A nanobody against Helicobacter TsaE

The starting design was a 118-residue nanobody (VHH) set against TsaE, a tRNA threonylcarbamoyladenosine biosynthesis protein from Helicobacter. It lay across a helical stretch of acidic and hydrophobic residues and reached a neighbouring strand. Every structure here was modelled, and every statement about binding is a prediction from that model, not a measurement.

Target sequence: MRANLDELDKVAAAILKDDFKGVVLLKGVVGSGKTTLVQACLKHLGLDIQATSPTFSLMHAYSESVFHYDFYMRDLEACLELGMLECLLEKGIHFVEWGDEKLEKILKKYDLAIKVVEIKTESTSRFYTIKIA

Starting nanobody: QVQLQESGGGLVQAGGSLRLSCAASGTISRRNVRGWYRQAPGKEREFVATISRSGSTYYADSVKGRFTISRDNAKNTVYLQMNSLKPEDTAVYYCAVVDWSRQLNIYWGQGTQVTVSS

Here is the predicted structure of the unmutated complex.
Amino acid sequence: MRANLDELDKVAAAILKDDFKGVVLLKGVVGSGKTTLVQACLKHLGLDIQATSPTFSLMHAYSESVFHYDFYMRDLEACLELGMLECLLEKGIHFVEWGDEKLEKILKKYDLAIKVVEIKTESTSRFYTIKIA
Amino acid sequence: QVQLQESGGGLVQAGGSLRLSCAASGTISRRNVRGWYRQAPGKEREFVATISRSGSTYYADSVKGRFTISRDNAKNTVYLQMNSLKPEDTAVYYCAVVDWSRQLNIYWGQGTQVTVSS
């Protein structure tokens, strides 16, 4: 779906429809708007909190059931060494920036609901692809 | 407010075994992983093993097959069984709680020395 920055509420609603619980893998290049989309999702959930990418801290919890991860600075093996899989298996909504297909394959073994959201920048808008994995 | 106490370190000959214990006290959230890390003189602290609340384990390649992490939830204690010890296993061993209730926080014990003589 195509959306401008002022239309992100529609993208968030599509991602979170039907009371989605599970992992949202956010894909896109640096500056594609992954964290901005997380902010829109938090607003859709009724959370009045600023989204910031946890690039250095690895993970932020915005509530008892909404989590945000950034694996840019670490590979999957390092995250497993910190027990991050157990955190991702917690009930709730998990927004993951910089996850990869290896993480996706691991999560599929645990019968988790996974959505892959790909963001492609166009001249005046962005194109959002939402896939159920 | 988590306090961690390691015990069981000491001097052992190569090929020998040691069992480390880490008792935890204070408040630990249910969202945690327990682990062991080690630091040899002049080196960075490195990962050894973790165990989740449900008992899932993960090991560094250098210790797979020789070390076993386990936990006793009733005693709030984790263990590291170290078999077939080598001189390169010589280090201070730290237990840790990796807590992710709000953000990632790591609580460390004070460490216990393990020395493996050839």

Numbering is sequential along each chain, with no antibody scheme, and all mutations were in the nanobody. In CDR1, R30 formed a salt bridge with target E90, R31 paired with target E64 and lay against target F67 and E90, and V33 met target G83. Framework residues Y37 and F47 contacted target E81. In CDR2, S52 rested on target E86 and Y58 on target L80 and E81. In CDR3, W100 touched target M59 and C87, R102 met target A61, and L104 leaned on target L58. Each variant was compared with its parent, the best design up to that point.

The first variant, R102I, replaced an arginine whose backbone was hydrogen-bonded to that of target A61. The modelled interaction was essentially unchanged, and the parent was kept. Isoleucine made the same bond, which needs no particular side chain, and nanobody T50 gained a hydrogen bond to the backbone of target E81.

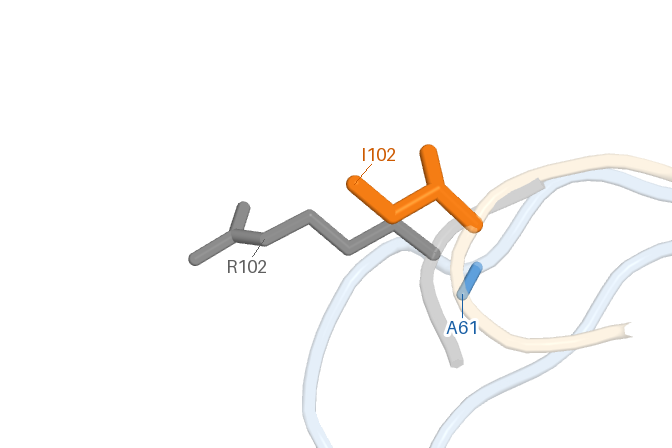
R102I beside target A61, with the old side chain gray, the new one orange and target residues blue. Dashes in these pictures mark polar contacts in a single prediction; the text goes by what most predictions agree on, which may be fewer bonds.

I106V shortened a CDR3 residue that only grazed target L82. The calculation had no clear preference, so the parent stayed. Valine remained just as peripheral, and nanobody L104 lost its contact with target L58 at no evident cost.

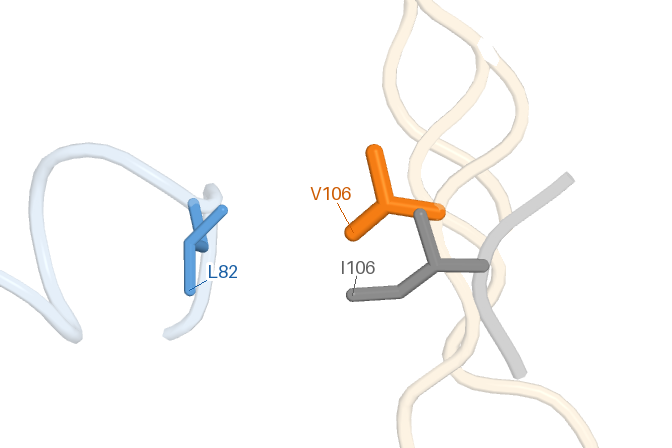
I106V beside target L82.

Y58L, R102N and I106V were made together, altering the tyrosine on target L80 and E81, the arginine bonded to target A61 and the isoleucine near target L82. The modelled interaction held level, and none was retained. All three new residues merely brushed the target, and the backbone bond was gone. The contacts do not explain why these losses were tolerated.

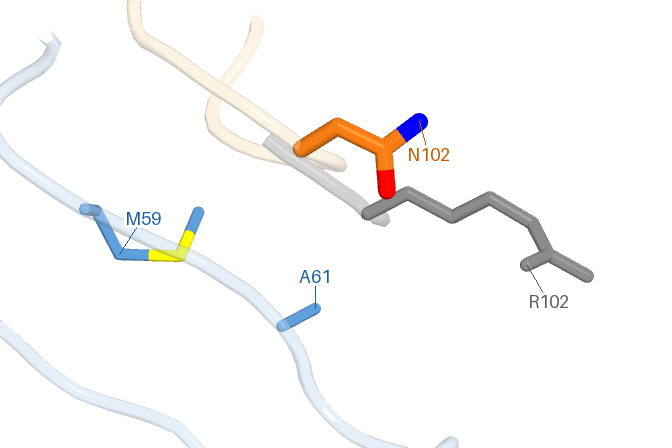
R102N with target M59 and A61.

R102V put a small branched side chain on the residue whose backbone met target A61. It was neither favored nor disfavored, and was set aside. As with isoleucine, the backbone bond persisted and nanobody T50 bonded to target E81, suggesting that the arginine side chain contributed little.

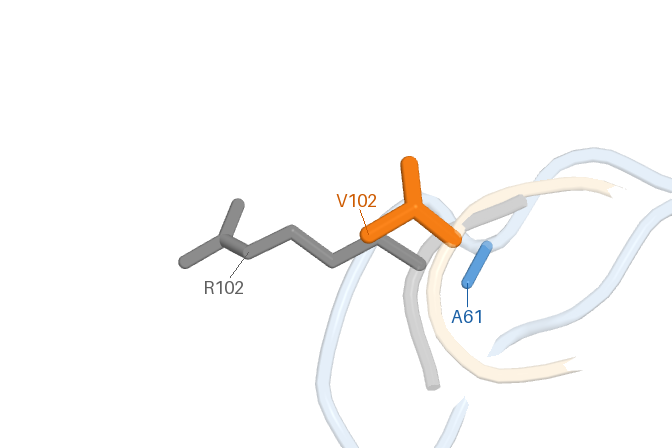
R102V beside target A61.

S56R lengthened a CDR2 serine that had no lasting contact with the target. The modelled interaction got stronger, and this variant became the parent. Arginine lay along target L85 and Y110, formed a salt bridge with target E86 and hydrogen-bonded to target Y110. Its long aliphatic stem and charged tip probably suited this mixed hydrophobic and acidic patch. The nanobody T50 bond appeared too, but it had brought no clear gain earlier.

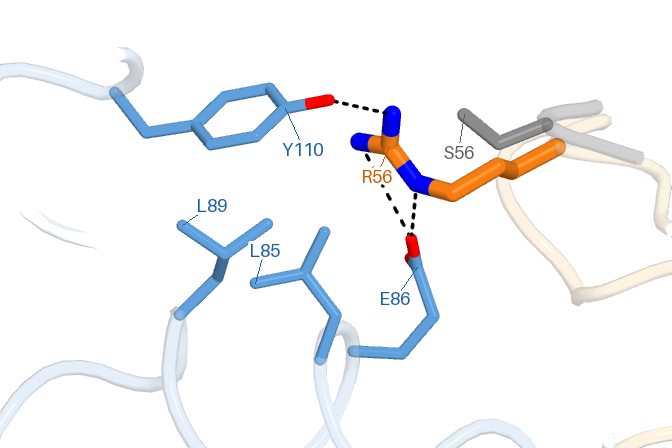
S56R among target L85, E86, L89 and Y110.

The next variant combined R31K, R56W and I106F. In the parent, R31 engaged target E64, F67 and E90, R56 engaged target L85, E86 and Y110, and I106 skimmed target L82. The calculation strongly disfavored the combination, and it was dropped. W56 spread over target L85, E86, L89 and Y110, and F106 settled on target L82, but K31 kept only target E90. The salt bridges from nanobody positions 30, 31 and 56 all disappeared. Added packing apparently could not replace the charge pairing, although no single mutation can be blamed.

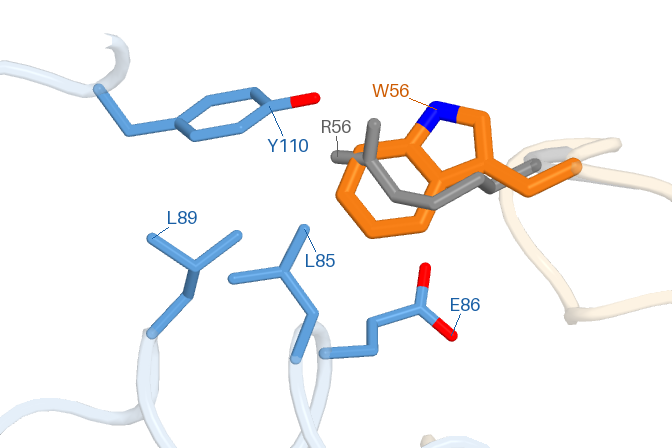
R56W among target L85, E86, L89 and Y110.

R102I was then made in the S56R parent, where R102 still bonded to the backbone of target A61. It made no appreciable difference to the modelled interaction and was not kept. The bond again survived, consistent with a main-chain role.

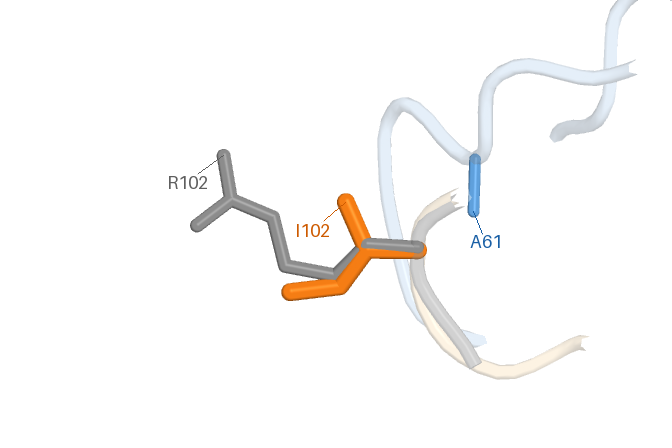
R102I next to target A61.

L104M exchanged the CDR3 leucine on target L58 for an unbranched hydrophobic residue. The calculation favored it, and it joined S56R in the parent. Methionine kept that contact, reached target L82 and formed a main-chain hydrogen bond with the backbone of target S57. Its flexibility may have let the loop settle more closely.

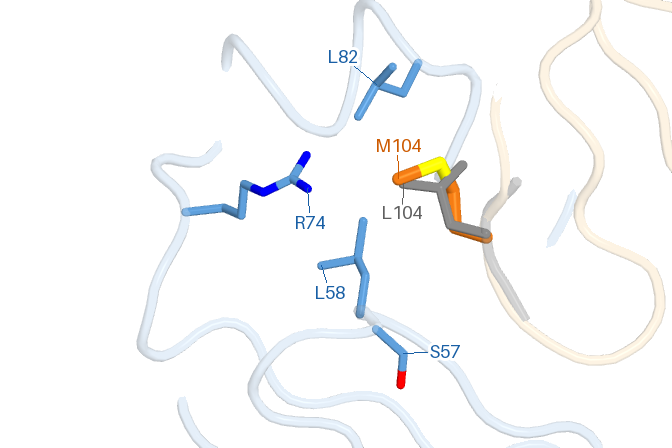
L104M with target S57, L58, R74 and L82.

V98I, S101G and Q103E changed CDR3 together. V98 had rested on target L82, S101 had lightly touched target M59 and A61, and Q103 had lain against target S57. The modelled interaction strengthened, and all three were carried forward. I98 and G101 kept their predecessors' partners, while E103 added target H60. Nanobody R31 gained target C87 but lost its salt bridge to target E64, and nanobody M104 gave up its newly acquired contacts. A fuller hydrophobic side chain, a more pliable backbone or the histidine contact could each have helped, but their effects were not separated.

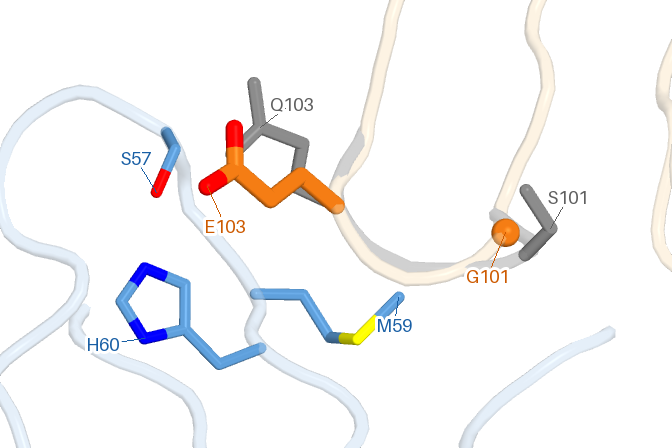
Q103E and S101G with target S57, M59 and H60.

I98S placed a small polar residue where isoleucine had met target L82. The modelled interaction got weaker, so isoleucine stayed. Serine still touched that leucine and hydrogen-bonded to its backbone, and nanobody V33 and I106 also closed on it, while nanobody S54 lost a hydrogen bond to target E86. The new polar bond was probably poor compensation for lost hydrophobic bulk.

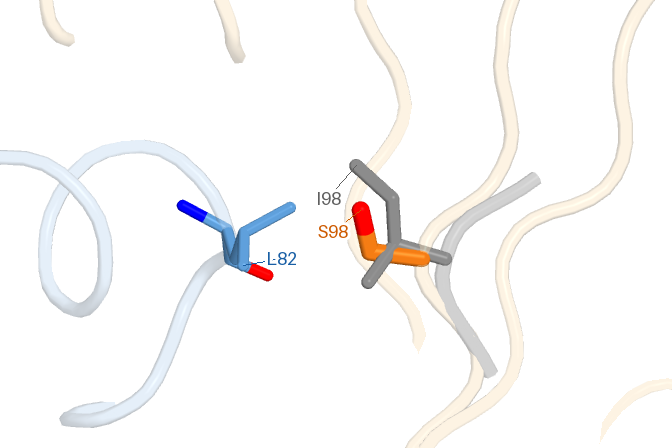
I98S beside target L82.

Y58R replaced the CDR2 ring lying on target L80 and E81. This mutation was disfavored by the calculation and discarded. Arginine kept target L80 and paired with target E77 but left target E81, and the bond from nanobody S54 to target E86 was lost. Since leucine had been tolerated here in a combination, the charge may have mattered more than the missing ring.

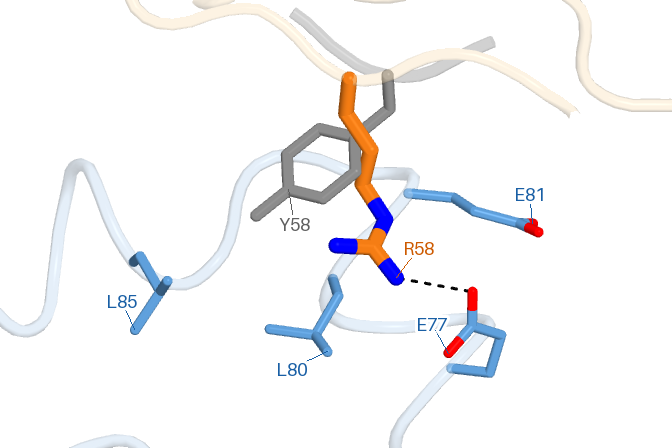
Y58R with target E77, L80, E81 and L85.

T50F, S52R and R102P altered residues that hydrogen-bonded to target E81, E86 and A61, respectively. The modelled interaction became much weaker, and the parent stood. F50 lay on target E81 and G83 without the threonine's bond, R52 formed a salt bridge with target E86, and P102 kept the backbone bond. Despite gains elsewhere, nanobody S54 lost its bond to target E86 and nanobody Y58 left target L80. Large residues in place of small hydroxyl ones may have crowded CDR2, though an effect of proline cannot be excluded.

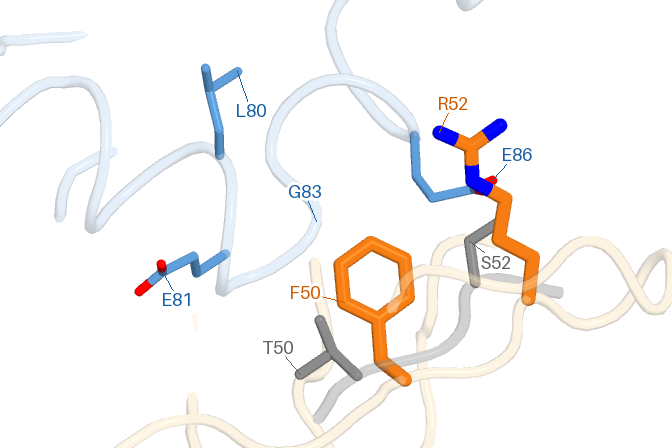
S52R and T50F with target L80, E81, G83 and E86.

E103N removed the charge from the CDR3 residue against target S57 and H60. The calculation rated it about equal to the parent, which was retained. Asparagine stayed on target S57 and hydrogen-bonded to target H60, so a negative charge seemed unnecessary here.

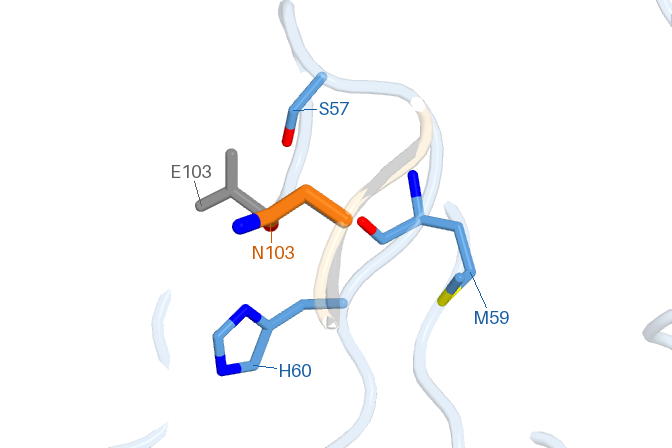
E103N with target S57, M59 and H60.

R30G, R53N and I98T came as a set. R30 had paired with target E64 and E90, R53 in CDR2 had grazed target E86, and I98 had rested on target L82. The variant was heavily disfavored by the calculation and went no further. G30 and N53 made no persistent contact, T98 still met target L82, and nanobody R31 slipped off target C87. Loss of the CDR1 salt bridges is a plausible cause, but a polar residue at position 98 may have added to it.

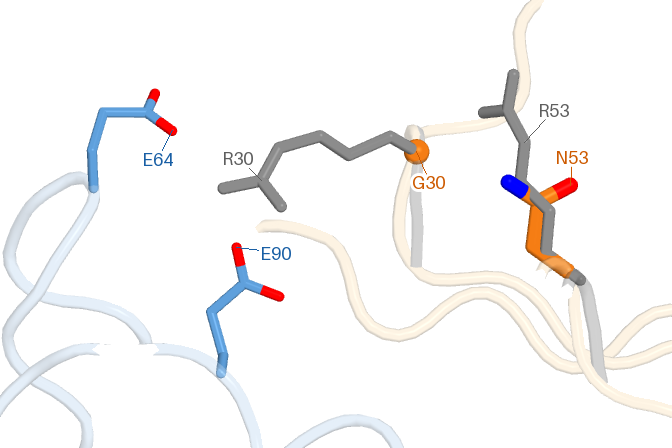
R30G and R53N with target E64 and E90.

W100L shrank a CDR3 tryptophan that spanned target L58, M59, L82, G83, M84 and C87 and hydrogen-bonded to the backbone of target L82. The modelled interaction scarcely moved, and tryptophan was kept. Leucine held only target G83, M84 and C87. Nanobody V33 left target G83, while nanobody M104 regained target L82, perhaps making up for part of the missing ring.

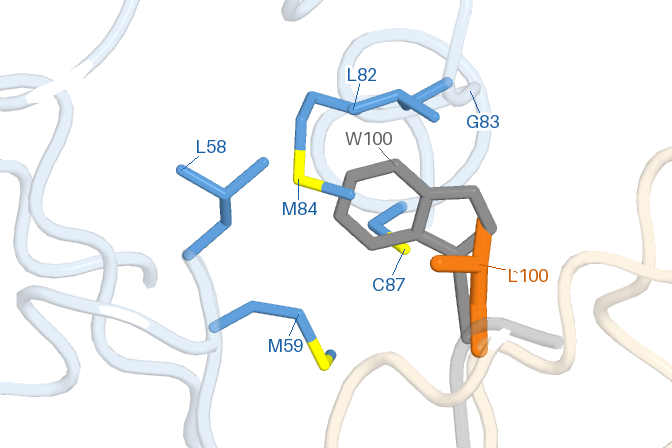
W100L among target L58, M59, L82, G83, M84 and C87.

R31G removed the CDR1 side chain lying against target F67, C87 and E90. The result was a weaker modelled interaction, and arginine remained. Glycine had no stable contact, nanobody V33 lost target G83, and nanobody S52 lost its hydrogen bond to target E86. R31 had no salt bridge in this parent, so its value probably lay in packing and in steadying the loop.

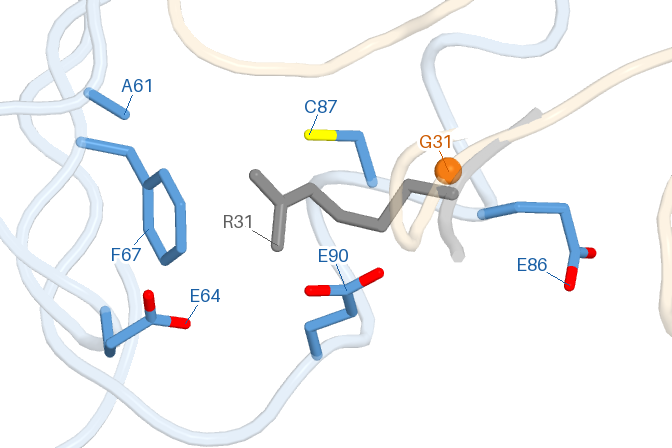
R31G with target A61, E64, F67, E86, C87 and E90.

E103L put a hydrophobic residue in place of the glutamate on target S57 and H60. The calculation was indifferent, leaving the parent in place. Leucine touched only target H60, a further sign that this position accepted varied chemistry.

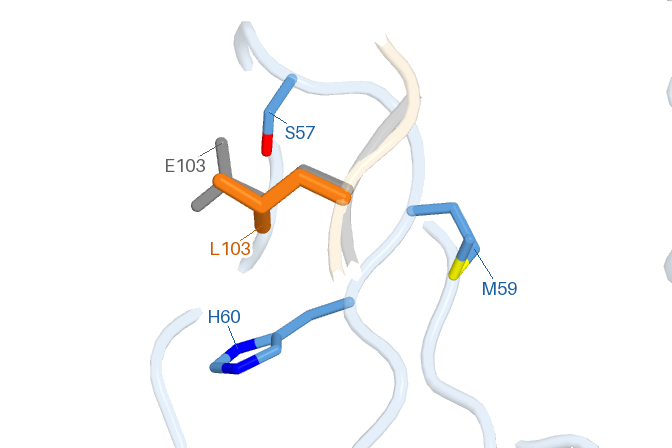
E103L with target S57, M59 and H60.

S54A, Y58W and R102H changed the serine bonded to target E86, the tyrosine on target L80 and E81, and the arginine bonded to target A61. The modelled interaction was about as strong as before, and the mutations were not adopted. A54 lost the hydrogen bond, while W58 and H102 reproduced the old contacts. The serine's bond was perhaps dispensable, unless another change offset its loss.

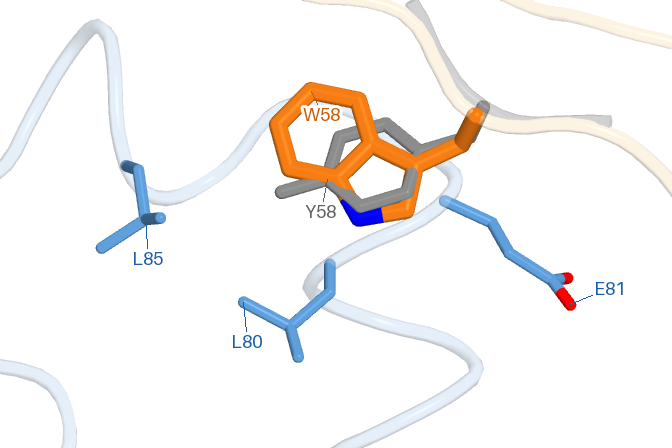
Y58W with target L80, E81 and L85.

The best design overall carried S56R, V98I, S101G, Q103E and L104M. Its modelled interaction was much stronger than that of the starting nanobody, and its interface was predicted with confidence.

Final nanobody: QVQLQESGGGLVQAGGSLRLSCAASGTISRRNVRGWYRQAPGKEREFVATISRSGRTYYADSVKGRFTISRDNAKNTVYLQMNSLKPEDTAVYYCAVIDWGREMNIYWGQGTQVTVSS

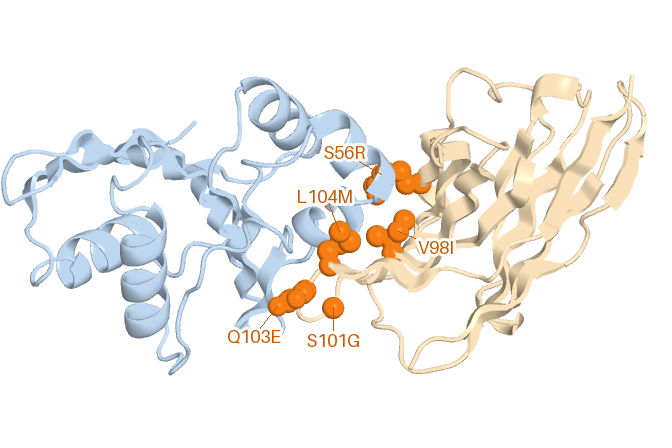
The final complex, with the target pale blue, the nanobody pale orange and side chains that differ from the start as orange spheres.

Taken together, the predictions favored arginines facing the target's glutamates, with hydrophobic CDR3 residues over its nonpolar patch. Nanobody R30 paired with target E64 and E90, R31 covered target F67, C87 and E90, and R56 reached target L85 and E86. In CDR3, they preferred isoleucine at 98 against target L82 and methionine at 104 against target L58. Nanobody W100 made broad contact, although leucine served about as well. In CDR2, the favored design kept small hydroxyl residues at 50 and 52, bonded to target E81 and E86, and an uncharged, bulky residue at 58 near target L80. Nanobody positions 102 and 103 accepted varied side chains.

The calculation disfavored glycine at nanobody position 31, serine at 98 and arginine at 58. It disfavored most the combinations that removed the CDR1 salt bridges or put large residues at 50 and 52. A new salt bridge was not sufficient in itself: arginine improved the predicted binding at 56, where it displaced no existing contact, but not in the variants that placed it at 52 or 58, where the original residue already met the target.